# An antibody Fv against a DUF2835 domain-containing protein

The target, a DUF2835 domain-containing protein from Chromatiaceae: MNTFFFSLKIHQDAFQAYYTGQARRVSVVAENGKRLELPAHVFRPFVNHQGVTGRFKVTIDDQYRLIQLERV

The starting Fv: VH: QVQLVESGGGLVQPGGSLRLSCAASGFTFSTYRMSWVRQAPGKGLEWVSAIGAYFPETYYADSVKGRFTISRDNSKNTLYLQMNSLRAEDTAVYYCARLNVDDSGDLYLGVWGQGTLVTVSS VL: QSALTQPASVSGSPGQSITISCTGTSSDAGGLAYLSWYQQHPGKAPKLMIYGVSNRPSGVSNRFSGSKSGNTASLTISGLQAGDEADYYCSSFNLKAQKWVFGTGTKVEIK

Structure prediction before any mutation:
């Protein structure tokens, strides 16, 4: 599996704009410089009154199947 | 504390049905792939089924496919195994287990419940 | 074809080192991919001892070590103690099938 770390800060208002569909994606740049795109809905468990903030670890396979996303 | 607790085991006749539950606490249940693993008395571990966290994906061992259904309710932090058309060879302790991934991308079953016994006997 | 092959039992004396083998088939995709080892005492849930062939999780004694060569993985227990008497299982994850496979299990006995 491939593991990447990234930081994210999306304000509550901006994140609500992603709720219009599963097609909406969040673009991030990992700490190793790799660009990743993730479906916005995978961040839903981490949403609070400040939006989505923190450092995340994401694990994907070679076919970009999302295995796990954690706030670290 | 990260914890998994199985329940719902018991004695059932061949052809019967049983629903197992696994209550999760101490972690964000909705973000983890979960598995069922069973162990017949005096025998080894056998992986049974898994359910993904992010998309509707389920996987089954050939021995249970078509008879067992794995599901989850993230609002209740609970994993389920619906077992239908039970056979004597399904007699086992059933464990739920959480997939863990380390920072290097290695996979393992890092958290286990205590197990619940299912006995299929006439 | 699914189970990984382990010896049924291995025995040793207190303080001795023992090694448990775990063999996949040459036809297995991934060749013991995501190799881990679990300890199980009677009546208890399995406990992770080694993951990623040789990594110890926090709280596992450095008396436990893992290695792999070809289609054979090994768990070594040095300084054998009474508390090490248990069943041990290797496991591998088949990425294509998205399924775990366990070894046949090894009972460690201390004489």
């Amino acid at each position: 599996m491939n593991t990447f770390f990234f930081s994210l800060k999306i304000h509550q208002d901006a994140f609500q704009a992603y709720y219009t569909g599963q097609a909406r994606r969040v673009s991030v740049v990992a700490e190793n410089g790799k660009r990743l795109e993730l479906p916005a809905h995978v961040f839903r468990p981490f949403v609070n009154h400040q939006g989505v903030t923190g450092r995340f670890k994401v694990t994907i396979d070679d076919q970009y199947r999302l295995i796990q996303l954690e706030r670290v | 504390q990260v914890q998994l607790v199985e329940s719902g085991g018991g004695l059932v006749q061949p052809g019967g049905s049983l629903r197992l539950s696994c209550a999760a606490s101490g972690f964000t249940f909705s973000t983890y792939r979960m598995s069922w693993v069973r162990q017949a008395p005096g025998k080894g571990l056998e992986w049974v089924s898994a359910i993904g966290a992010y998309f509707p994906e389920t996987y089954y061992a050939d021995s249970v496919k078509g008879r067992f259904t794995i599901s989850r309710d993230n609002s209740k932090n609970t994993l389920y195994l619906q077992m239908n058309s039970l056979r004597a060879e399904d007699t086992a302790v059933y464990y739920c287990a959480r997939l863990n991934v380390d920072d290097s991308g290695d996979l393992y079953l890092g958290v286990w419940g205590q197990g619940t016994l299912v006995t299929v006997s006439s | 074809q699914s189970a990984l092959t382990q010896p049924a039992s291995v025995s040793g004396s207190p303080g001795q080192s023992i090694t448990i083998s775990c063999t996949g088939t040459s036809s297995d995709a991934g060749g013991l991919a995501y190799l881990s080892w679990y300890q199980q005492h009677p009546g208890k849930a399995p406990k992770l001892m080694i993951y990623g062939v040789s990594n110890r999780p926090s709280g596992v004694s450095n008396r436990f070590s893992g290695s792999k060569s070809g289609n054979t993985a090994s768990l070594t227990i040095s300084g054998l103690q009474a508390g090490d008497e248990a069943d041990y299982y290797c496991s591998s994850f088949n990425l294509k099938a998205q399924k775990w496979v366990f070894g046949t299990g090894t009972k460690v006995e201390i004489k």

Numbering is sequential along each chain. Binder residues are marked HC (heavy chain) or LC (light chain), and unmarked residues belong to the target. Structures and outcomes alike are computed, not measured, with each effect judged by comparing how a structure predictor scores the interfaces.

The site includes strand residues T3, F5, K57, T59 and I67 to E70, helical residues V42, P45 and F46, and loop residues M1, R65 and L66. Each mutant is made from and compared with the baseline, the best design so far, which is initially the starting Fv.

## CDR-H1 and CDR-H3 along the strands

What does HC R33V + HC N100G + HC D102Y + HC G105E do?

Prediction: The mutant is inferior by the score, and the baseline stays. The first three positions only graze the target, while the HC G105 backbone hydrogen-bonds to T3. Glutamate may crowd that close approach, but the mutant has no reliable pose to check this against.

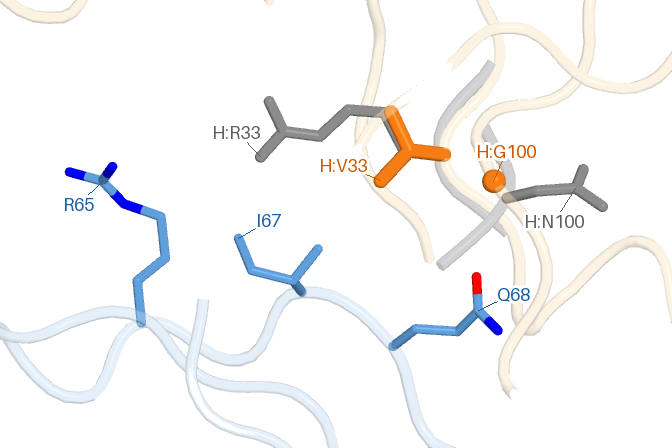
HC R33V and HC N100G overlaid on the baseline pose near R65, I67 and Q68, with old side chains gray, new ones orange and target residues blue. In every panel, a dashed line is a polar contact in that particular model; the text goes by what most predictions agree on, which may be fewer bonds.

How does HC S30D + HC Y32N + HC V101Y + HC G105T fare?

Prediction: By the score it is inferior, and it is dropped. HC Y32 rests on Q68 and hydrogen-bonds to E70, while HC V101 fits against T59 and Q68. Asparagine may be too short for the first role and tyrosine too bulky for the second, though the new binding mode is uncertain.

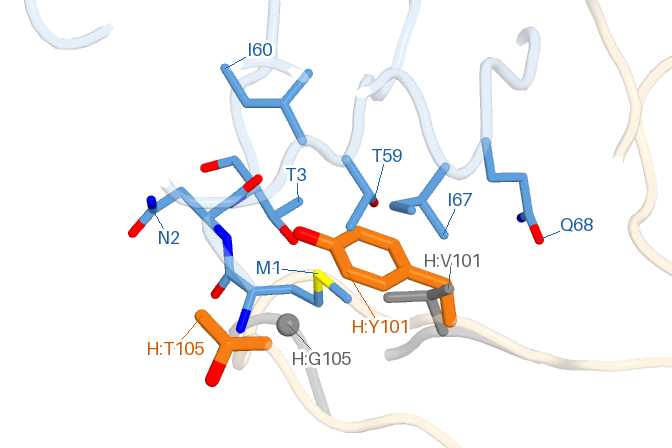
HC V101Y and HC G105T overlaid on the baseline pose near T3, T59 and Q68.

What follows from HC S30N + HC T31S + HC L99Y + LC Q98D?

Prediction: The baseline remains, as this mutant scores as inferior and has no dependable placement. HC T31 packs against P45 and F46, and serine lacks its methyl group. LC Q98 hydrogen-bonds to R65; aspartate offers a complementary charge but less reach. Either change might weaken the modelled fit.

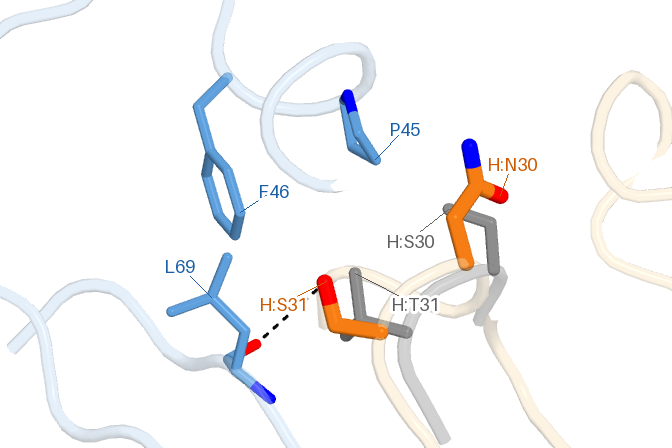
HC T31S and HC S30N with P45, F46 and L69.

Where does HC T31G + HC Y54R + HC S104D + HC L107Q land?

Prediction: It is inferior by the score and is set aside. HC T31 lies against P45 and F46, HC Y54 against V42, L66, Q68 and L69, and HC L107 against M1. Removing one side chain and making the others charged or polar plausibly costs hydrophobic contact. No trustworthy pose emerges.

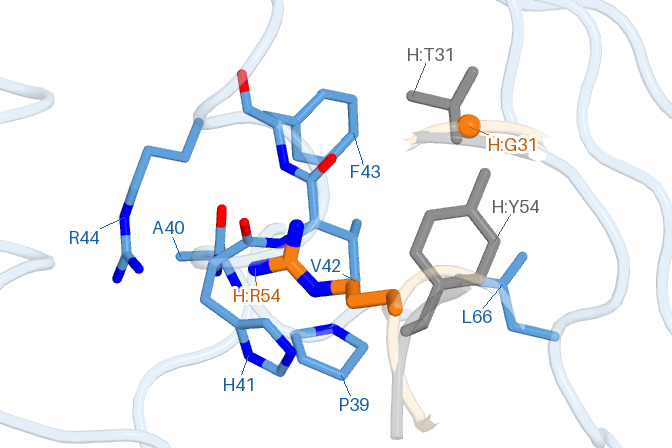
HC Y54R and HC T31G overlaid on the baseline pose near P39, V42 and L66.

What about HC T31W + HC R33D + HC G105N + LC Q98T?

Prediction: The score rates it inferior, so nothing carries forward. Tryptophan may overfill the space HC T31 occupies beside P45 and F46, and threonine may fall short of R65, which LC Q98 reaches. With the complex poorly defined, neither cause can be singled out.

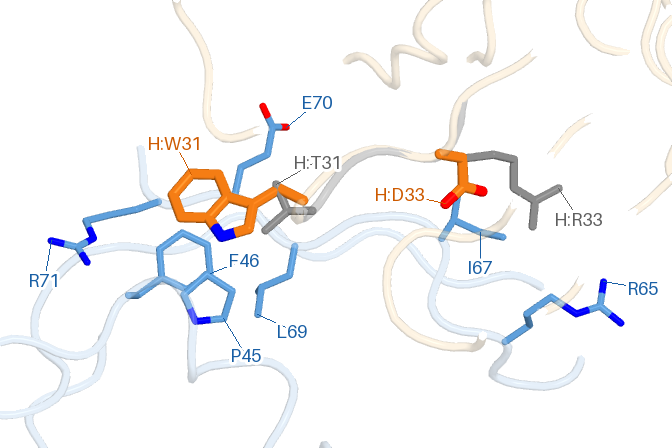
HC T31W and HC R33D overlaid on the baseline pose near P45, F46, R65 and I67.

How does HC S30P + HC Y32E + HC G105Y + HC L107S compare?

Prediction: This mutant is inferior by the score, leaving the baseline unchanged. Glutamate replaces the HC Y32 hydrogen bond to E70 with possible charge repulsion, and serine offers M1 less nonpolar surface than HC L107 does. Both are inferences, since the mutant cannot be placed with confidence.

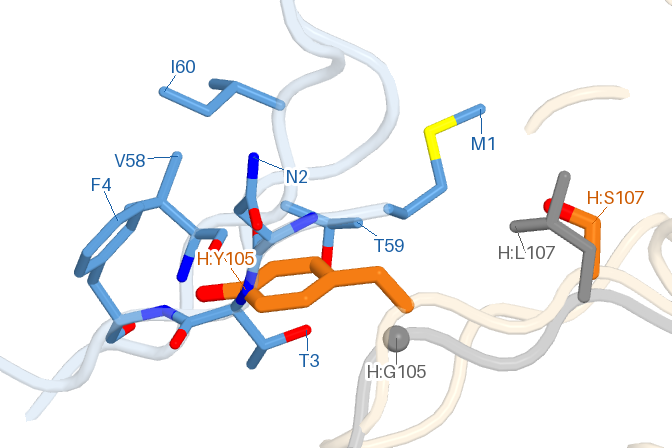
HC G105Y and HC L107S overlaid on the baseline pose near M1, T3 and T59.

## The surface around Q68

What is the effect of HC Y32F + HC R33V + HC G52A + HC E57R?

Prediction: The mutant is far superior by the score, and all four substitutions enter the baseline. HC F32 gives up the hydrogen bond to E70 but packs against both Q68 and E70. Where HC R33 only brushed R65 and I67, HC V33 makes a backbone hydrogen bond to Q68, so a compact side chain may let the main chain approach. HC R57 puts a like charge near R65, which does not explain a gain, and HC A52 makes no stable contact.

Nearby, HC T28 now meets P45 and F46, and HC T31 leaves P45 and hydrogen-bonds to the L69 backbone. HC Y54 loses its own bond to that backbone, and HC V101 leaves Q68. HC R33V also appears in the inferior first mutant, so the credit belongs to the combination.

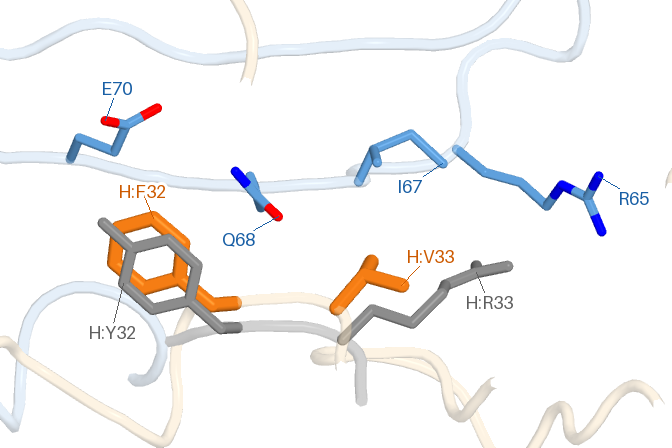
HC Y32F and HC R33V with R65, I67, Q68 and E70.

What happens with HC V33Y + HC L99H + HC D102L + HC L107I?

Prediction: It is far inferior by the score and is discarded. In the baseline, the backbones of HC V33 and HC L99 both hydrogen-bond to Q68. Rings at these positions could push the main chain away, although the mutant's pose is too uncertain to show it.

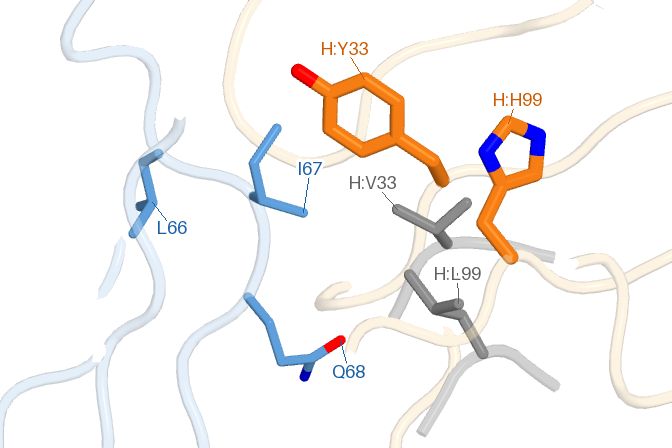
HC V33Y and HC L99H with L66, I67 and Q68.

How does HC S30N + HC T31A + HC F32I + HC D103I perform?

Prediction: The baseline holds, with this mutant far inferior by the score and lacking a credible pose. Alanine has no hydroxyl for the HC T31 bond to the L69 backbone, and isoleucine lacks the flat face HC F32 presents to Q68 and E70. HC D103I also removes the charge that forms a salt bridge with K57. These losses probably add up.

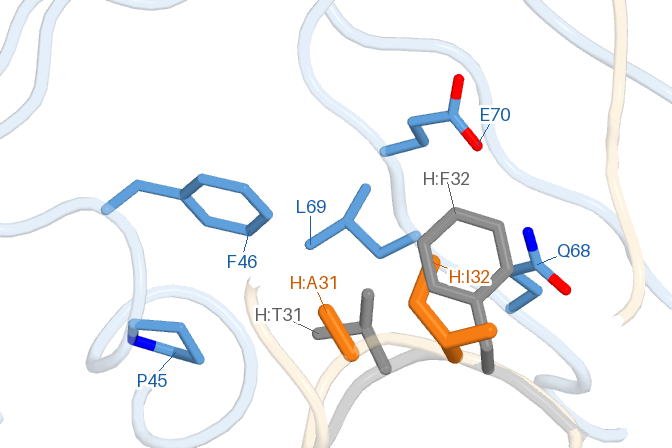
HC T31A and HC F32I with F46, Q68, L69 and E70.

What comes of HC F32W + HC V33I + HC A53I + LC Y34L?

Prediction: By the score it is far inferior, and it is not kept. All three HC residues grow beside I67, Q68 or E70 and may together crowd the strand. Leucine also lacks the hydroxyl with which LC Y34 bonds to the M1 backbone. The pose is unresolved, as is each substitution's share.

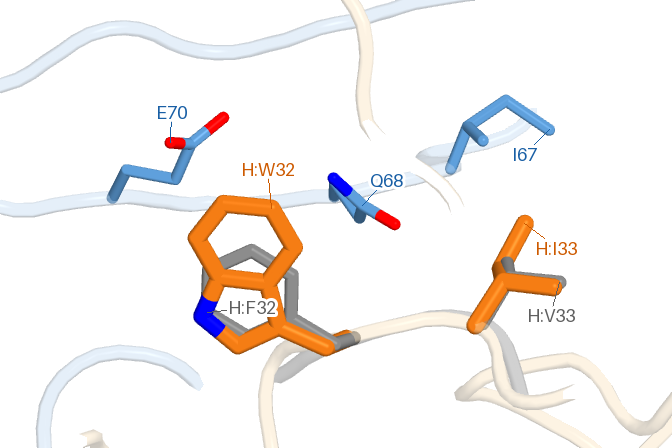
HC V33I and HC F32W overlaid on the baseline pose near I67, Q68 and E70.

## HC Y54 and the hydrophobic patch

What does HC F32Y + HC Y54H + HC D103F + LC Y34W yield?

Prediction: A far inferior score leaves the baseline in place. HC Y54 covers V42 and L66 to L69, and histidine is smaller and more polar. The side chains that bond to K57 and the M1 backbone are replaced too. Because the starting Fv has a defined pose with HC Y32, that reversion seems unlikely to be the sole reason this mutant has none.

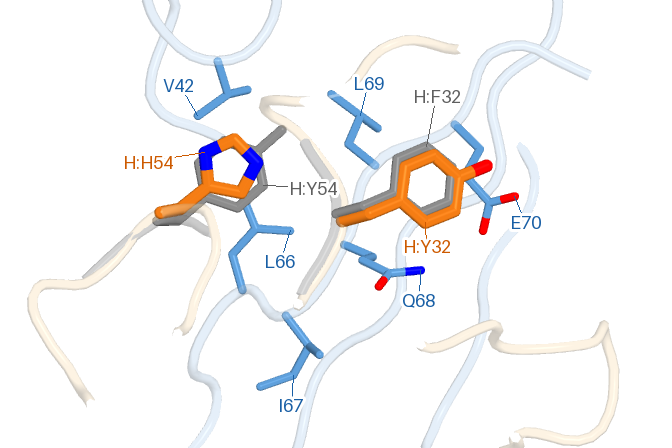
HC Y54H and HC F32Y overlaid on the baseline pose near V42, L66, Q68 and E70.

How does HC Y54R + HC L99D + HC S104R + HC G105L turn out?

Prediction: It scores as far inferior and is rejected, with no convincing placement. Charges arrive at the largely nonpolar patch under HC Y54 and where HC L99 approaches Q68, and may be costly to bury. HC G105 now forms a main-chain hydrogen bond with M1, in a geometry leucine might not allow.

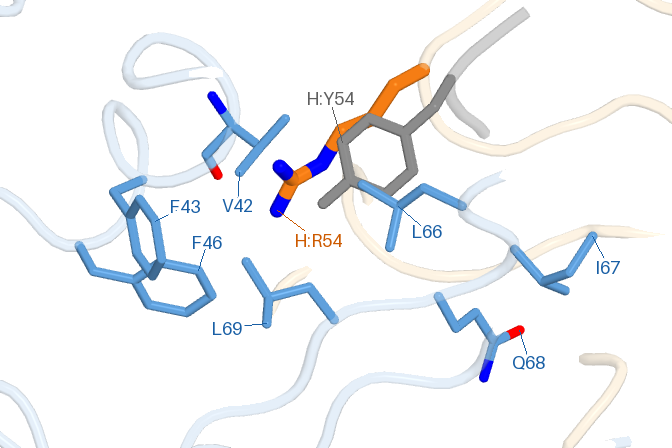
HC Y54R overlaid on the baseline pose near V42, L66 and L69.

And HC T28Y + HC T31F + HC Y54V + HC D102W?

Prediction: This mutant is far inferior by the score, so the baseline stands. Two threonines that fit against F46 become large rings, removing the HC T31 hydroxyl, while valine offers much less surface than HC Y54. The shapes probably no longer match, but the new arrangement is not reliably modelled.

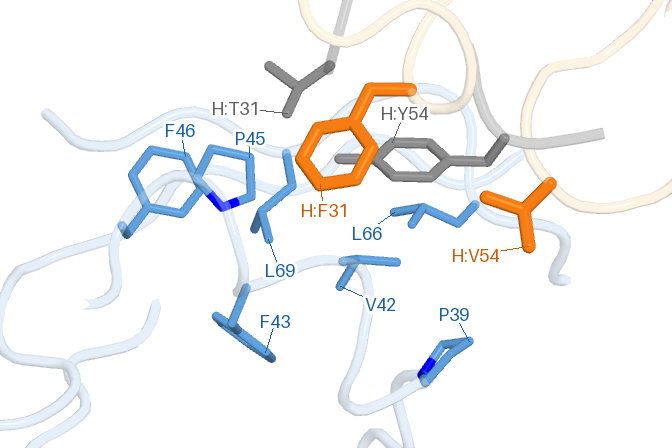
HC Y54V and HC T31F with V42, P45, F46 and L69.

## CDR-H2 and the light-chain loops

What results from HC A53I + HC L107P + LC G31A + LC L95G?

Prediction: The mutant is superior by the score and becomes the baseline. HC A53 hardly reaches I67, whereas HC I53 packs against L66, I67 and Q68, and HC Y54 withdraws from V42, I67 and Q68. HC V33 gains contact with I67, and HC T31 adds packing and a main-chain hydrogen bond with L69. HC P107 keeps the contact with M1, LC G95 skims D61 and R65, and LC A31 stays clear.

Isoleucine plausibly suits this nonpolar stretch. Yet HC A53I also occurs in a far inferior mutant above, so the accompanying substitutions matter.

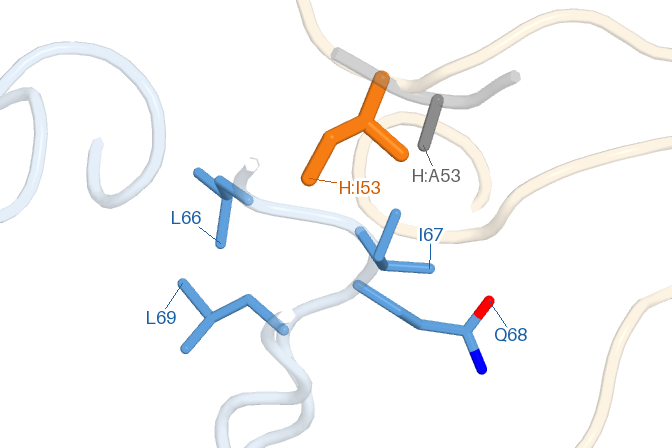
HC A53I with L66, I67, Q68 and L69.

What is the outcome of HC F55L + HC P56N + HC D106N + LC A29V?

Prediction: It is superior by the score, and all four substitutions carry forward. None of these positions holds a lasting contact with the target before or after, so contacts do not explain the gain. An indirect effect on loop shape is possible.

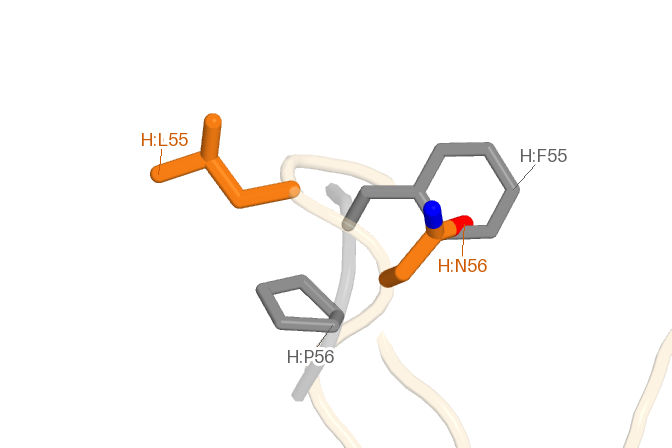
HC F55L and HC P56N, with no target residue close enough to draw.

How does HC S30V + HC R57Q + HC L99S + LC K96Q rank?

Prediction: The score puts it down as far inferior, and the baseline is retained. HC R57 packs against R65 despite their like charges, and the LC K96 backbone hydrogen-bonds to R65. HC L99 both packs against and bonds to Q68. Lost packing may outweigh any relief of repulsion, though no firm pose confirms this.

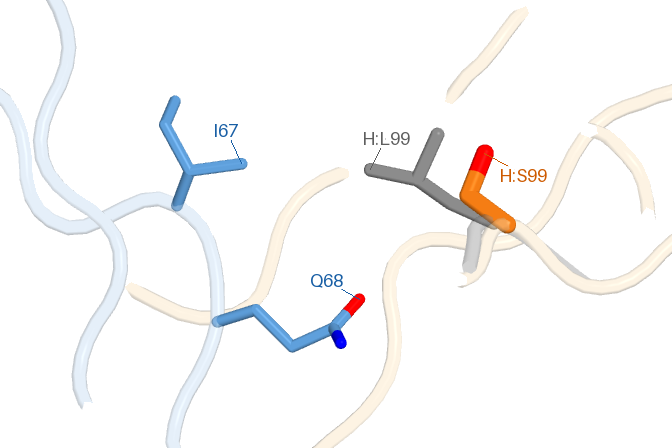
HC L99S with I67 and Q68.

What does HC V33L + HC Y54N + HC S104T + LC Y34V give?

Prediction: It is far inferior by the score and is not adopted. Leucine may disturb the fit of HC V33 against I67 and Q68. The ring of HC Y54, now resting on P39, is lost, as is the LC Y34 hydroxyl that bonds to M1. An ill-defined pose leaves these effects inseparable.

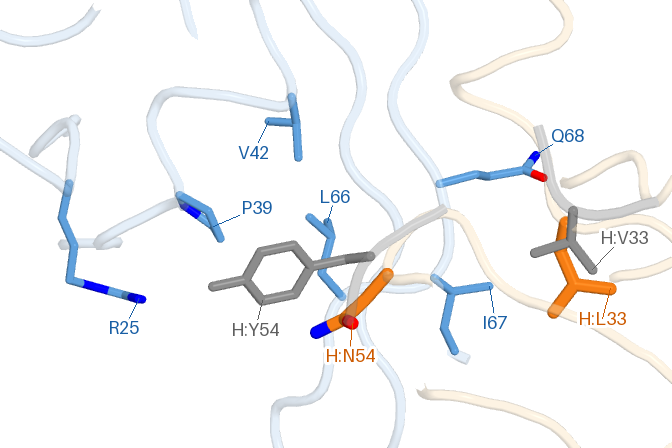
HC V33L and HC Y54N with P39, I67 and Q68.

## The whole interface

The best design is far superior to the start by the score, with a confidently predicted interface. It carries HC Y32F + HC R33V + HC G52A + HC A53I + HC F55L + HC P56N + HC E57R + HC D106N + HC L107P + LC A29V + LC G31A + LC L95G.

Its sequence: VH: QVQLVESGGGLVQPGGSLRLSCAASGFTFSTFVMSWVRQAPGKGLEWVSAIAIYLNRTYYADSVKGRFTISRDNSKNTLYLQMNSLRAEDTAVYYCARLNVDDSGNPYLGVWGQGTLVTVSS VL: QSALTQPASVSGSPGQSITISCTGTSSDVGALAYLSWYQQHPGKAPKLMIYGVSNRPSGVSNRFSGSKSGNTASLTISGLQAGDEADYYCSSFNGKAQKWVFGTGTKVEIK

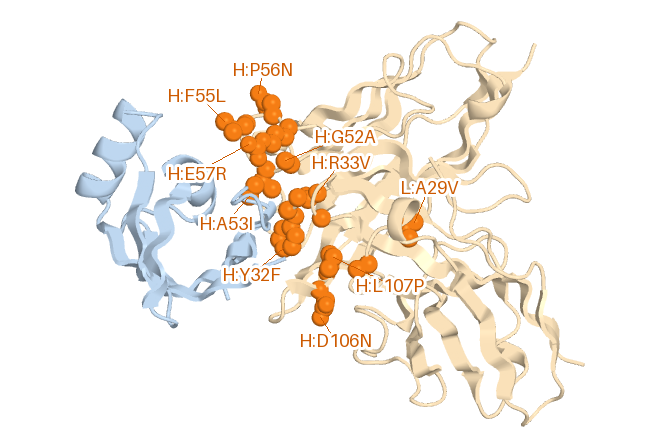
The final complex, with the target pale blue, the binder pale orange and side chains that differ from the start as orange spheres.

Every mutant changes several residues, so single-position preferences remain inferences. The predictions favor a close fit along L66 to E70, with phenylalanine at HC 32, compact valine at HC 33, and nonpolar isoleucine and leucine at HC 53 and HC 99. Small threonines at HC 28 and HC 31 suit F46, the latter also bonding to L69. Tyrosine at HC 54 covers P39, and arginine at HC 57 is tolerated beside R65.

Across the site, they favor aspartate at HC 103 for K57, valine at HC 101 for T59, and glycine at HC 105 for a backbone bond to M1. M1 is also held by HC P107, LC F93 and the LC Y34 hydroxyl. The predictions argue against bulky rings at HC 31, HC 33 and HC 99, any side chain at HC 105, giving up either tyrosine, and losing the salt bridge to K57.